Biochemist: Let's set out the two chains first. The target is a domain-containing protein of the HTH cro/C1 type from Anaerostipes, possibly just one domain of it, a family usually associated with DNA binding.
Target sequence: MRIFLWEIREEQGYSLRNLEKYTGISHMHIYDIERGLVSPTLEEIEKLAGVMRISPYRLFDFRPGIQVNQAN
The binder is a nanobody, a single antibody domain of 117 residues.
Starting nanobody: EVQLVESGGGLVQPGGSLRLSCAASGGTSIIKIMGWFRQAPGKEREFVAAISLRSGNTAYADSVKGRFTISADNSKNTAYLQMNSLKPEDTAVYYCAKYRLGRVDDWGQGTLVTVSS

Modelled complex:
């Protein structure tokens, strides 16, 4: 899984605490998700994508074995 | 369409330093995130660092943390990469990148960095 949460969050101007306020997910847990230290649950993916009004596939790329030239 | 022009590459001894610059010009949209990638011979292009121009927040690849520093001058639409404690494995073509919707949207032409005795 490739994670683009930091890039999208920074583009939209959300702080980690803003996302905590709107999703109920701890800002420390969101930080760990951004760094790839923990895997998000499907519920967490839905909450993050919903608040940010973006496809969950834009935040997380689940296609194994596919090479892309993107930040991660 | 934005144009990204890198400069500052060259030959340096191990342990040395270089500072790369990337000037962005043209285009109609506000640039929010700029970054650096690199590609060594026979390898895939890999992420090095990125900076949010709004917040100043940064992200780094683990292989460069503590040695490289990305910065920006928003008034000039310019990103910088300060590379210290360079190693032979840092040898690569370094590409400037501009992001849109969480992905790289535009690339620079690349600047060669060679770290060798």
């Amino acid at each position: 899984m490739r994670i683009f949460l930091w890039e999208i969050r920074e583009e939209q101007g959300y702080s980690l605490r803003n996302l905590e306020k709107y999703t109920g997910i701890s800002h420390m847990h969101i930080y760990d998700i951004e760094r790839g230290l923990v895997s998000p649950t499907l519920e967490e993916i839905e909450k993050l994508a919903g608040v940010m009004r973006i496809s969950p596939y834009r935040l997380f790329d689940f296609r194994p074995g596919i090479q892309v030239n993107q930040a991660n | 369409e934005v144009q990204l022009v890198e400069s500052g590459g060259g030959l340096v001894q191990p342990g040395g330093s270089l500072r790369l610059s990337c000037a962005a010009s043209g285009g109609t949209s506000i640039i929010k995130i700029m970054g650096w990638f690199r590609q060594a011979p026979g390898k895939e292009r890999e992420f090095v660092a990125a900076i949010s121009l709004r917040s100043g927040n940064t992200a780094y690849a683990d292989s460069v943390k503590g040695r490289f520093t990305i910065s920006a001058d928003n008034s000039k639409n310019t990103a910088y990469l300060q590379m210290n404690s360079l190693k032979p494995e840092d040898t690569a073509v370094y590409y400037c990148a501009k992001y849109r919707l969480g992905r790289v949207d535009d690339w620079g032409q690349g600047t060669l960095v060679t770290v060798s005795s």
What surface are we looking at, and how solid is the evidence?

Structural biologist: Structures and binding outcomes here are all computed, and none has been measured. I number each chain sequentially from its first residue. The target site centers on a helix carrying W6, E7, I8, E10 and E11, so it offers one broad aromatic ring among several acids. Nearby are E34 and R35, then Y57 and R58, all helical, with F4 and G13 in loops.

In the starting model, CDR1 of the nanobody places K32 against E11, and I33 against W6, E7 and E11. In CDR2, S52, S55 and N57 hydrogen-bond to E10, while A50 and A59 sit against W6. In CDR3, Y99 lies on E7 and A71, the backbones of L101 and G102 hydrogen-bond to E11, and R103 reaches F4, R58 and Q70.

Biochemist: Start with G to E at position 102, in CDR3. The glycine has no side chain, and its backbone hydrogen-bonds to the target's E11. Where does this mutant land relative to the starting design, our first running best?

Structural biologist: Far below it, by prediction, so the starting design stays. The model no longer places the nanobody with confidence, which leaves no new contacts to read. A likely reason is charge: the mutation brings an acid to a spot beside the acidic E11, where like charges repel.

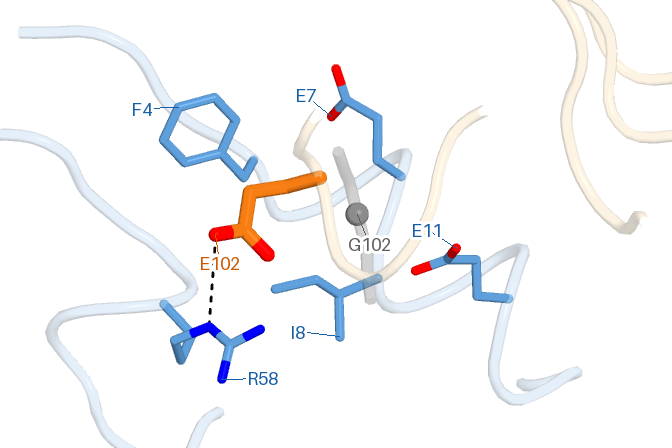
Position 102 of the nanobody with G to E, old side chain gray and new one orange, near target residues F4, E7, I8, E11 and R58 in blue. In every panel, a dashed line is a polar contact in that particular model; the text counts only contacts that most of the models share.

Biochemist: Next, R to D at position 100, also in CDR3. The arginine only grazes E11. Should I expect this to boost binding?

Structural biologist: No, expect roughly no change; the prediction puts it level with the running best, which is kept. The aspartate also just grazes E11. Swapping a positive charge for a negative one near an acid sounds risky, but so slight a contact probably gives the charge little influence.

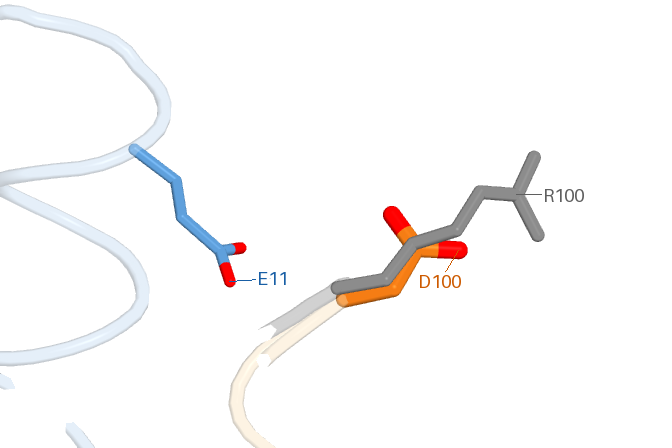
Position 100 of the nanobody with R to D, beside target residue E11.

Biochemist: One residue along, L to G at position 101. The leucine's listed contact is a backbone hydrogen bond to E11, with nothing from its side chain. How would the mutation change the interaction with the target?

Structural biologist: It likely wouldn't change it much: the mutant is predicted to be about equal to the running best, and isn't carried forward. The glycine keeps the backbone bond to E11 and adds one to R58. Since the leucine side chain had no listed contact, there was probably little to lose by removing it. The extra bond brings no visible gain in the prediction.

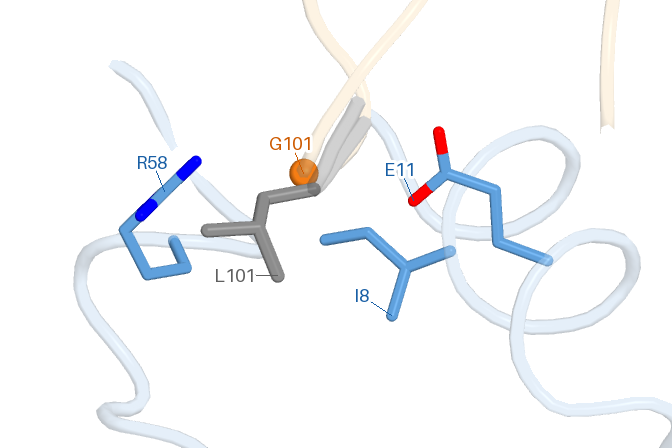
Position 101 of the nanobody with L to G, near target residues I8, E11 and R58.

Biochemist: Back to position 102, now G to I. The same backbone bond to E11 is at stake, but this side chain is uncharged. Where does the mutant land relative to the running best?

Structural biologist: Well below it in the predictions, and the starting design remains the reference. Again there is no confident placement. Charge can't be the whole story at this position, because isoleucine has none. What it shares with glutamate is bulk, so the simplest inference is that there is little room for a side chain here.

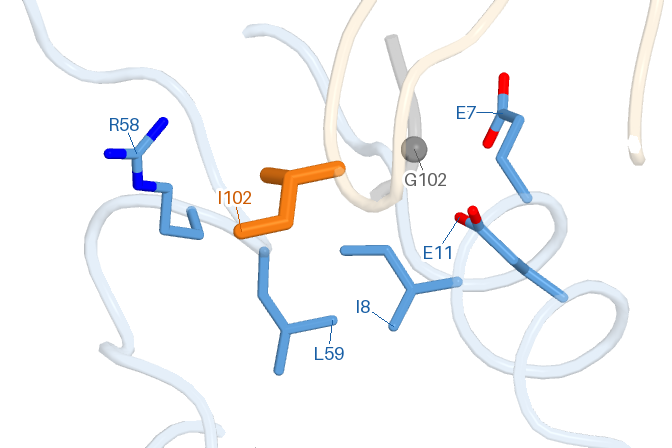
Position 102 of the nanobody with G to I, near target residues E7, I8, E11, R58 and L59.

Biochemist: Then R to L at position 103, at the far end of CDR3. The arginine lies against F4, R58 and Q70, and its side chain hydrogen-bonds to the backbone of R58. It also puts two positive charges close together. Should I expect a boost from removing one?

Structural biologist: No, expect a steep decline in predicted binding; the running best is unchanged. The model loses its confident pose. Leucine can still offer a greasy surface, but it can't hydrogen-bond through its side chain. That loss probably outweighs any relief from the neighboring like charges.

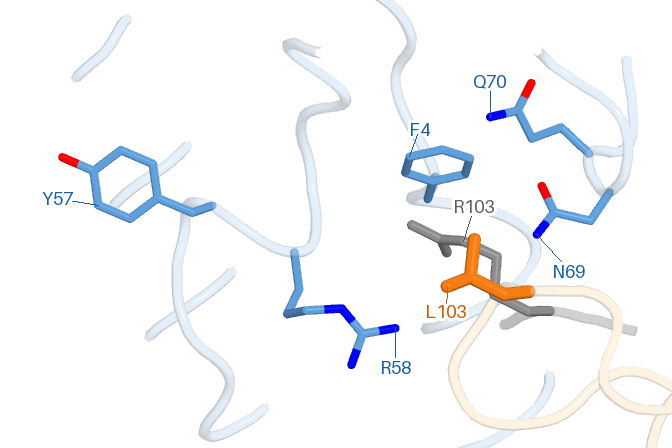
Position 103 of the nanobody with R to L, near target residues F4, Y57, R58, N69 and Q70.

Biochemist: Now Y to R at position 99. The tyrosine rests on E7 and A71. An arginine could in principle pair with E7. How would the mutation change the interaction with the target?

Structural biologist: It would weaken it severely, according to the prediction, so the running best stands. No confident pose survives. The attraction you describe is reasonable chemistry, yet it evidently doesn't rescue the model. Perhaps the tyrosine's broad aromatic surface matters more here than a positive charge, though without a reliable pose that is only a guess.

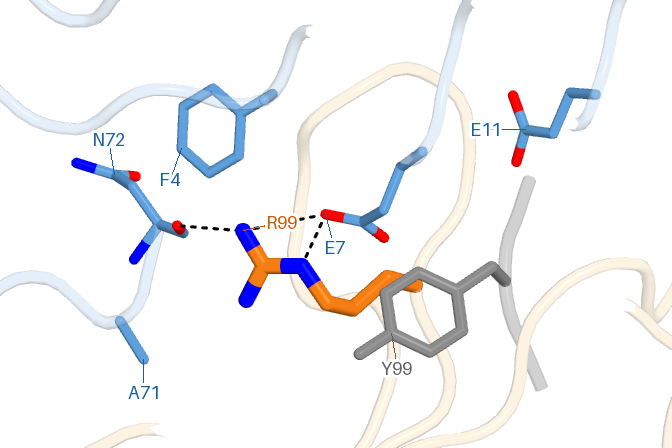
Position 99 of the nanobody with Y to R, near target residues F4, E7, E11, A71 and N72.

Biochemist: A double mutant follows: Y to F at position 99 with R to E at position 103. The first removes only a hydroxyl from the residue on E7 and A71. The second reverses the charge of the arginine that holds F4, Q70 and the backbone of R58. Where does it land?

Structural biologist: Far below the running best, as modelled, and it is set aside. Neither new residue has a contact I can trust, because the pose is not confident. The two mutations came together, so the fall can't be assigned to either. Losing the arginine's hydrogen bond is one plausible contributor, given what leucine did at position 103.

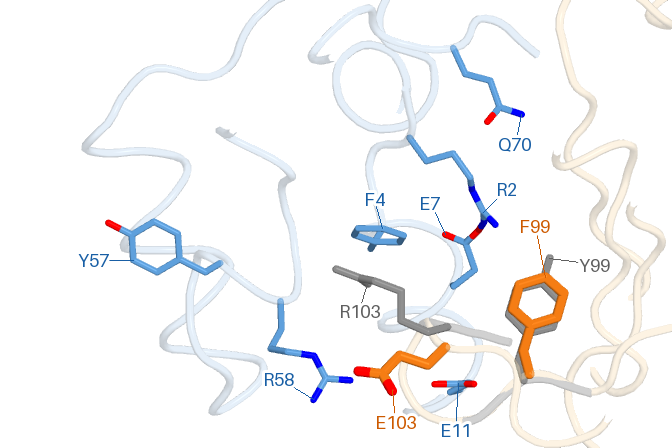
Positions 99 and 103 of the nanobody with Y to F and R to E, near target residues including F4, E7, E11, Y57, R58 and Q70.

Biochemist: Another pair: T to A at position 58, in CDR2, and L to G at position 101 again. The threonine just skims W6, and the leucine has its backbone bond to E11. Should I expect this pair to boost binding?

Structural biologist: Yes, a boost is likely by prediction, and this double mutant becomes the running best. A58 lightly touches W6 and R35, while G101 bonds through its backbone to E11 and R58. Glycine alone made no clear difference, so the alanine may contribute, by itself or in combination. It was never tested alone, and such faint contacts don't explain the gain.

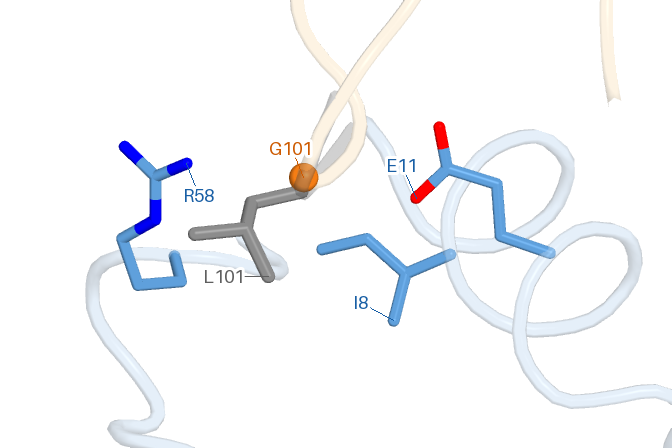
Position 101 of the nanobody with L to G, near target residues I8, E11 and R58.

Biochemist: On that new background, take G back to L at position 101, together with R to E at position 103. The glycine has backbone bonds to E11 and R58; the arginine lies on F4 and bonds to the backbone of R58. How would this change the interaction with the target?

Structural biologist: It would weaken it greatly, the model predicts, and the running best keeps both G101 and R103. The pose is not confident. Leucine and glycine scored about alike at position 101 in the starting design, which points suspicion at the glutamate. The background has changed since then, however, so the pair doesn't settle it.

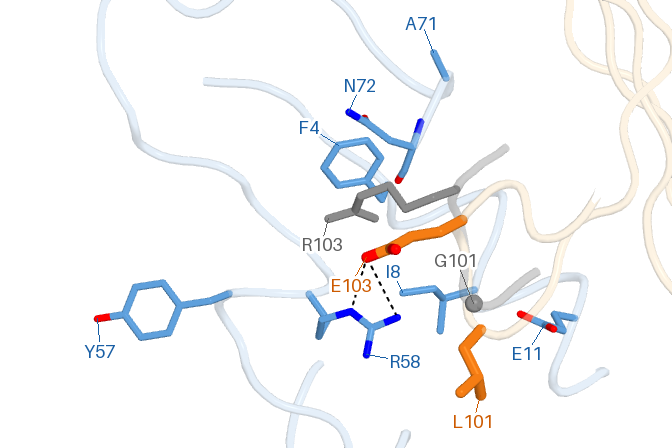
Positions 101 and 103 of the nanobody with G to L and R to E, near target residues including F4, E11, Y57 and R58.

Biochemist: Move to CDR2, with A to M at position 50. The alanine makes a small contact with W6. Where does this mutant land relative to the running best?

Structural biologist: Above it, in the predictions, so M50 is carried forward. The methionine still lies against W6 and now reaches E7 as well. A longer, flexible, nonpolar side chain probably covers more of the tryptophan than alanine's single methyl group can.

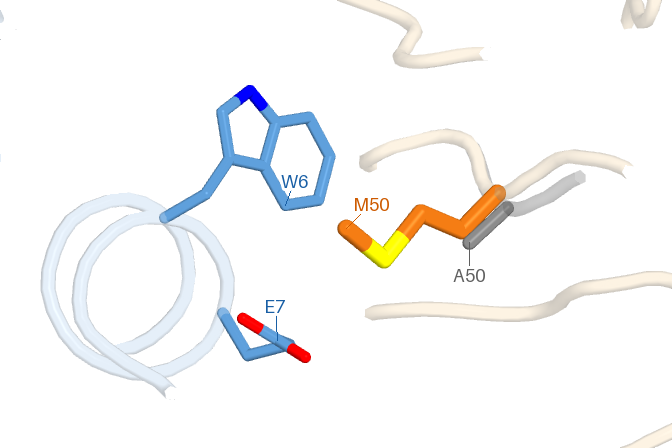
Position 50 of the nanobody with A to M, near target residues W6 and E7.

Biochemist: Position 59 has a similar small contact: an alanine against W6. The mutation is A to F. Should I expect it to boost binding?

Structural biologist: Yes, a further gain is predicted, and F59 joins the running best. The phenylalanine stays on W6 and extends to R35. Its large aromatic ring likely buries more surface against the tryptophan, and a ring can also sit favorably beside a positively charged arginine.

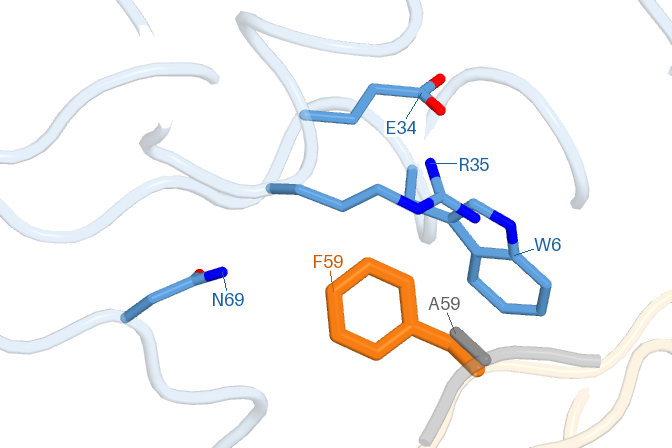
Position 59 of the nanobody with A to F, near target residues W6, E34, R35 and N69.

Biochemist: Now M back to A at position 50, with R to E at position 103. The methionine covers W6 and E7; the arginine contacts F4 and R58 and bonds to the backbone of R58. How would the pair change the interaction?

Structural biologist: It would weaken it heavily, by prediction; the running best retains M50 and R103. Here the contacts can be read. A50 touches only W6, and E103 merely grazes R58, despite their opposite charges. Both positions lose contact, so both may contribute, and their shares can't be separated.

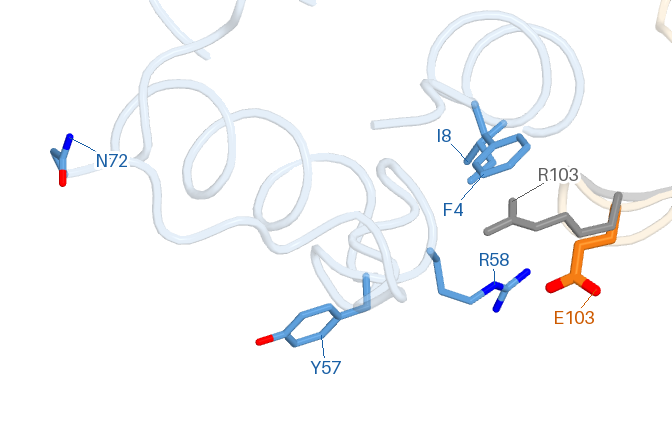
Position 103 of the nanobody with R to E, near target residues F4, I8, Y57, R58 and N72.

Biochemist: In CDR1, I to D at position 33. The isoleucine nestles among W6, E7 and E11. Where does this mutant land?

Structural biologist: Far below the running best, on the predicted ranking, which leaves that design in place. The pose loses confidence. The mutation trades a greasy side chain for a negative one next to two acids, so repulsion is a likely cause.

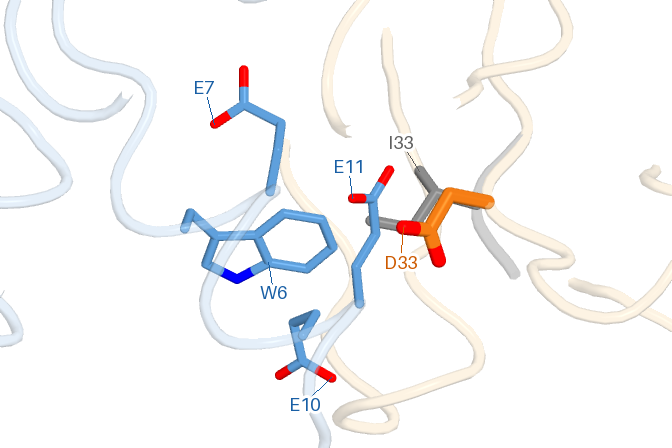
Position 33 of the nanobody with I to D, the variant laid onto the earlier design's pose, near target residues W6, E7, E10 and E11.

Biochemist: Then S to E at position 52. The serine hydrogen-bonds to E10 and sits against it. Should I expect a longer polar side chain to boost binding?

Structural biologist: No, expect a sharp drop in the predicted ranking, with the running best unchanged. There is no dependable pose. Glutamate is polar, but it is also acidic, and it would face another acid in E10. A small neutral hydroxyl appears to suit that neighbor better.

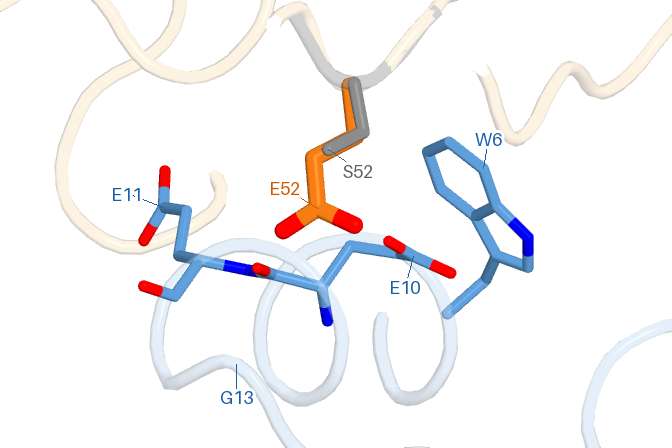
Position 52 of the nanobody with S to E, the variant laid onto the earlier design's pose, near target residues W6, E10, E11 and G13.

Biochemist: Another pair: F to N at position 59 and R to Y at position 103. The phenylalanine covers W6 and R35; the arginine has F4, R58 and its bond to the R58 backbone. How would this change the interaction?

Structural biologist: It would weaken it markedly, as computed, so neither mutation is kept. The whole pose shifts. N59 holds on to W6 but loses R35, and Y103 meets only R58, without the arginine's hydrogen bond. Asparagine offers less nonpolar surface than phenylalanine, but the double change prevents a clean assignment.

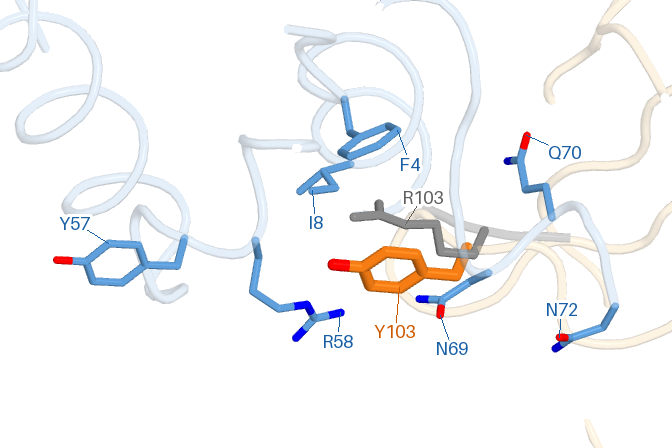
Position 103 of the nanobody with R to Y, near target residues including F4, Y57, R58, N69 and Q70.

Biochemist: Position 103 once more, and this time alone: R to N. Asparagine is neutral and polar, so it could still hydrogen-bond. The arginine's contacts are the same as before. Where does the mutant land?

Structural biologist: Far below the running best, in the model's estimate; R103 stays. The pose shifts, N103 finds no lasting contact with the target, and Y99 loses its hold on E7. Asparagine is much shorter than arginine, so it probably can't reach the same partners.

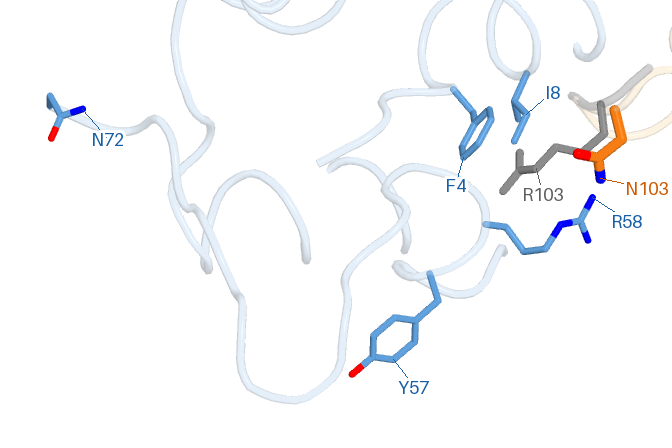
Position 103 of the nanobody with R to N, near target residues F4, I8, Y57, R58 and N72.

Biochemist: Back in CDR2, S to L at position 55. The serine hydrogen-bonds to E10. Should I expect this mutation to boost binding?

Structural biologist: No, a large decline is expected from the prediction, and the running best keeps its serine. The pose is no longer confident. Leucine's side chain can't hydrogen-bond, so it likely leaves the charged E10 without a polar partner at this position.

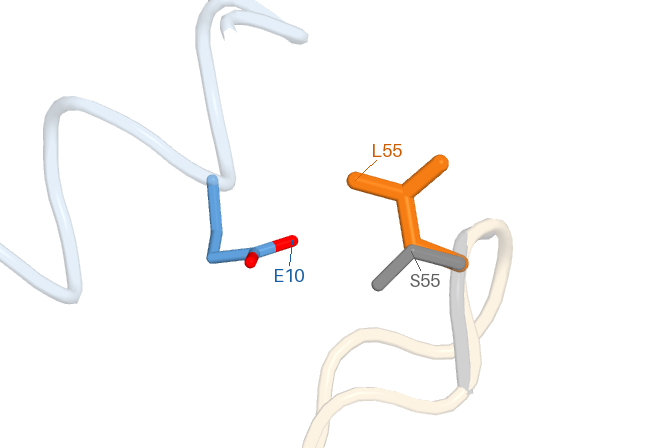
Position 55 of the nanobody with S to L, the variant laid onto the earlier design's pose, near target residue E10.

Biochemist: A pair across two loops: K to G at position 32 and F to A at position 59. The lysine sits against the acidic E11, and the phenylalanine against W6 and R35. How would they change the interaction?

Structural biologist: They would weaken it strongly, by prediction, leaving the running best as it was. G32 has no steady contact, and A59 keeps W6 but not R35. R54 gains a hydrogen bond to the backbone of E11, which evidently doesn't compensate. Undoing the helpful phenylalanine should cost something; losing the lysine's positive charge near E11 may add to it, but that mutation was never isolated.

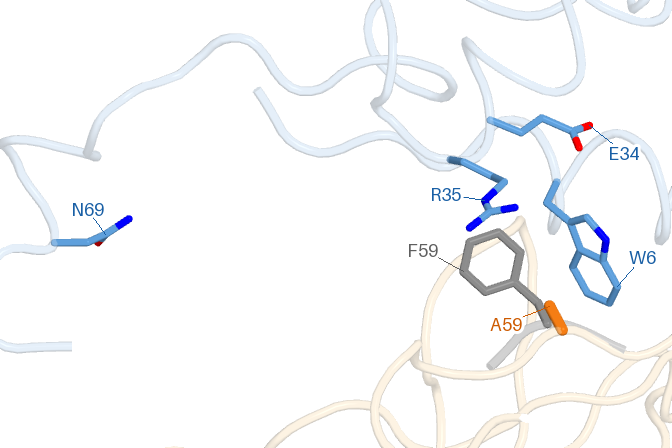
Position 59 of the nanobody with F to A, near target residues W6, E34, R35 and N69.

Biochemist: Last, R to E at position 54 with G to H at position 102. The arginine lightly brushes E11 and G13, and the glycine has its backbone bond to E11. Where does this one land?

Structural biologist: Far below the running best, in the predictions, so nothing is carried forward. The pose shifts. E54 has no steady contact, H102 lies on F4 instead of bonding to E11, and Y99 loses E7. The histidine fits the pattern of bulk failing at position 102, but the glutamate may also contribute.

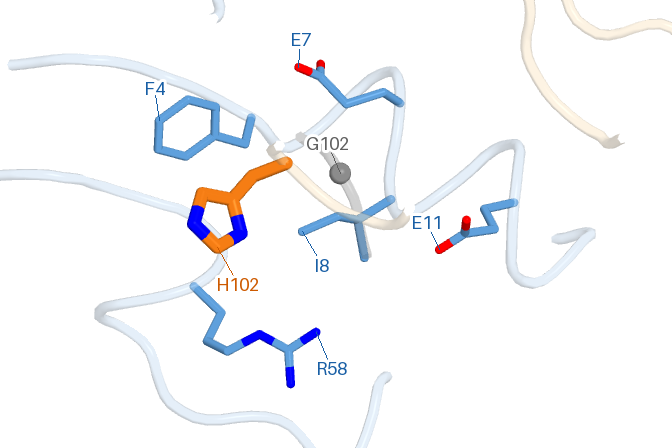
Position 102 of the nanobody with G to H, near target residues F4, E7, I8, E11 and R58.

Biochemist: So which design finishes on top?

Structural biologist: The one with M50, F59, A58 and G101. It is predicted to rank far better than the starting design, with a confident modelled interface.
Final nanobody: EVQLVESGGGLVQPGGSLRLSCAASGGTSIIKIMGWFRQAPGKEREFVAMISLRSGNAFYADSVKGRFTISADNSKNTAYLQMNSLKPEDTAVYYCAKYRGGRVDDWGQGTLVTVSS

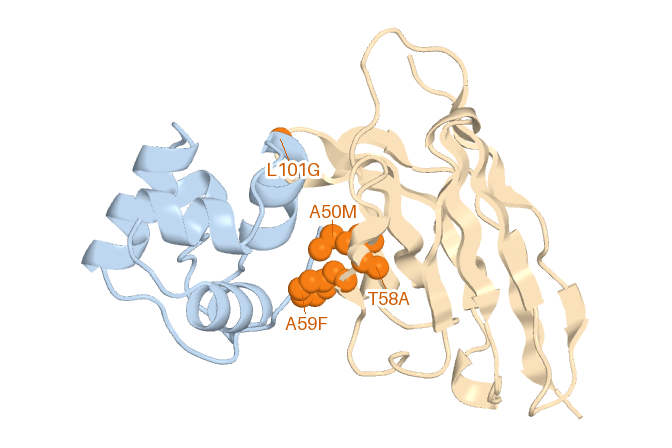
The whole final complex, target in pale blue and nanobody in pale orange, with the side chains that differ from the start shown as orange spheres.

Biochemist: What does this target want from a binder, then?

Structural biologist: The predictions favor large nonpolar side chains over W6. Methionine at position 50 and phenylalanine at position 59 each helped when introduced alone, and isoleucine at position 33 should stay nonpolar rather than become acidic.

Around E10, they favor small, neutral hydrogen-bonding residues: serine at positions 52 and 55. N57 makes a similar bond but was never varied. Avoid an acid at position 52 and a greasy leucine at position 55.

In CDR3, keep glycine at position 102, since glutamate and isoleucine each failed alone. Keep arginine at position 103: leucine and asparagine failed alone, while glutamate and tyrosine failed only in combinations. Tyrosine at position 99 is favored over arginine; phenylalanine there remains unresolved. Glycine at position 101 is acceptable, and its benefit alongside A58 can't be divided between them.

K32 suits the acidic E11, though its importance is only suggested. Position 100 looks tolerant, having accepted a reversal of charge. The broad lesson is to cover the tryptophan, offer the acids neutral polar groups or positive charge, and avoid placing new negative charges against them.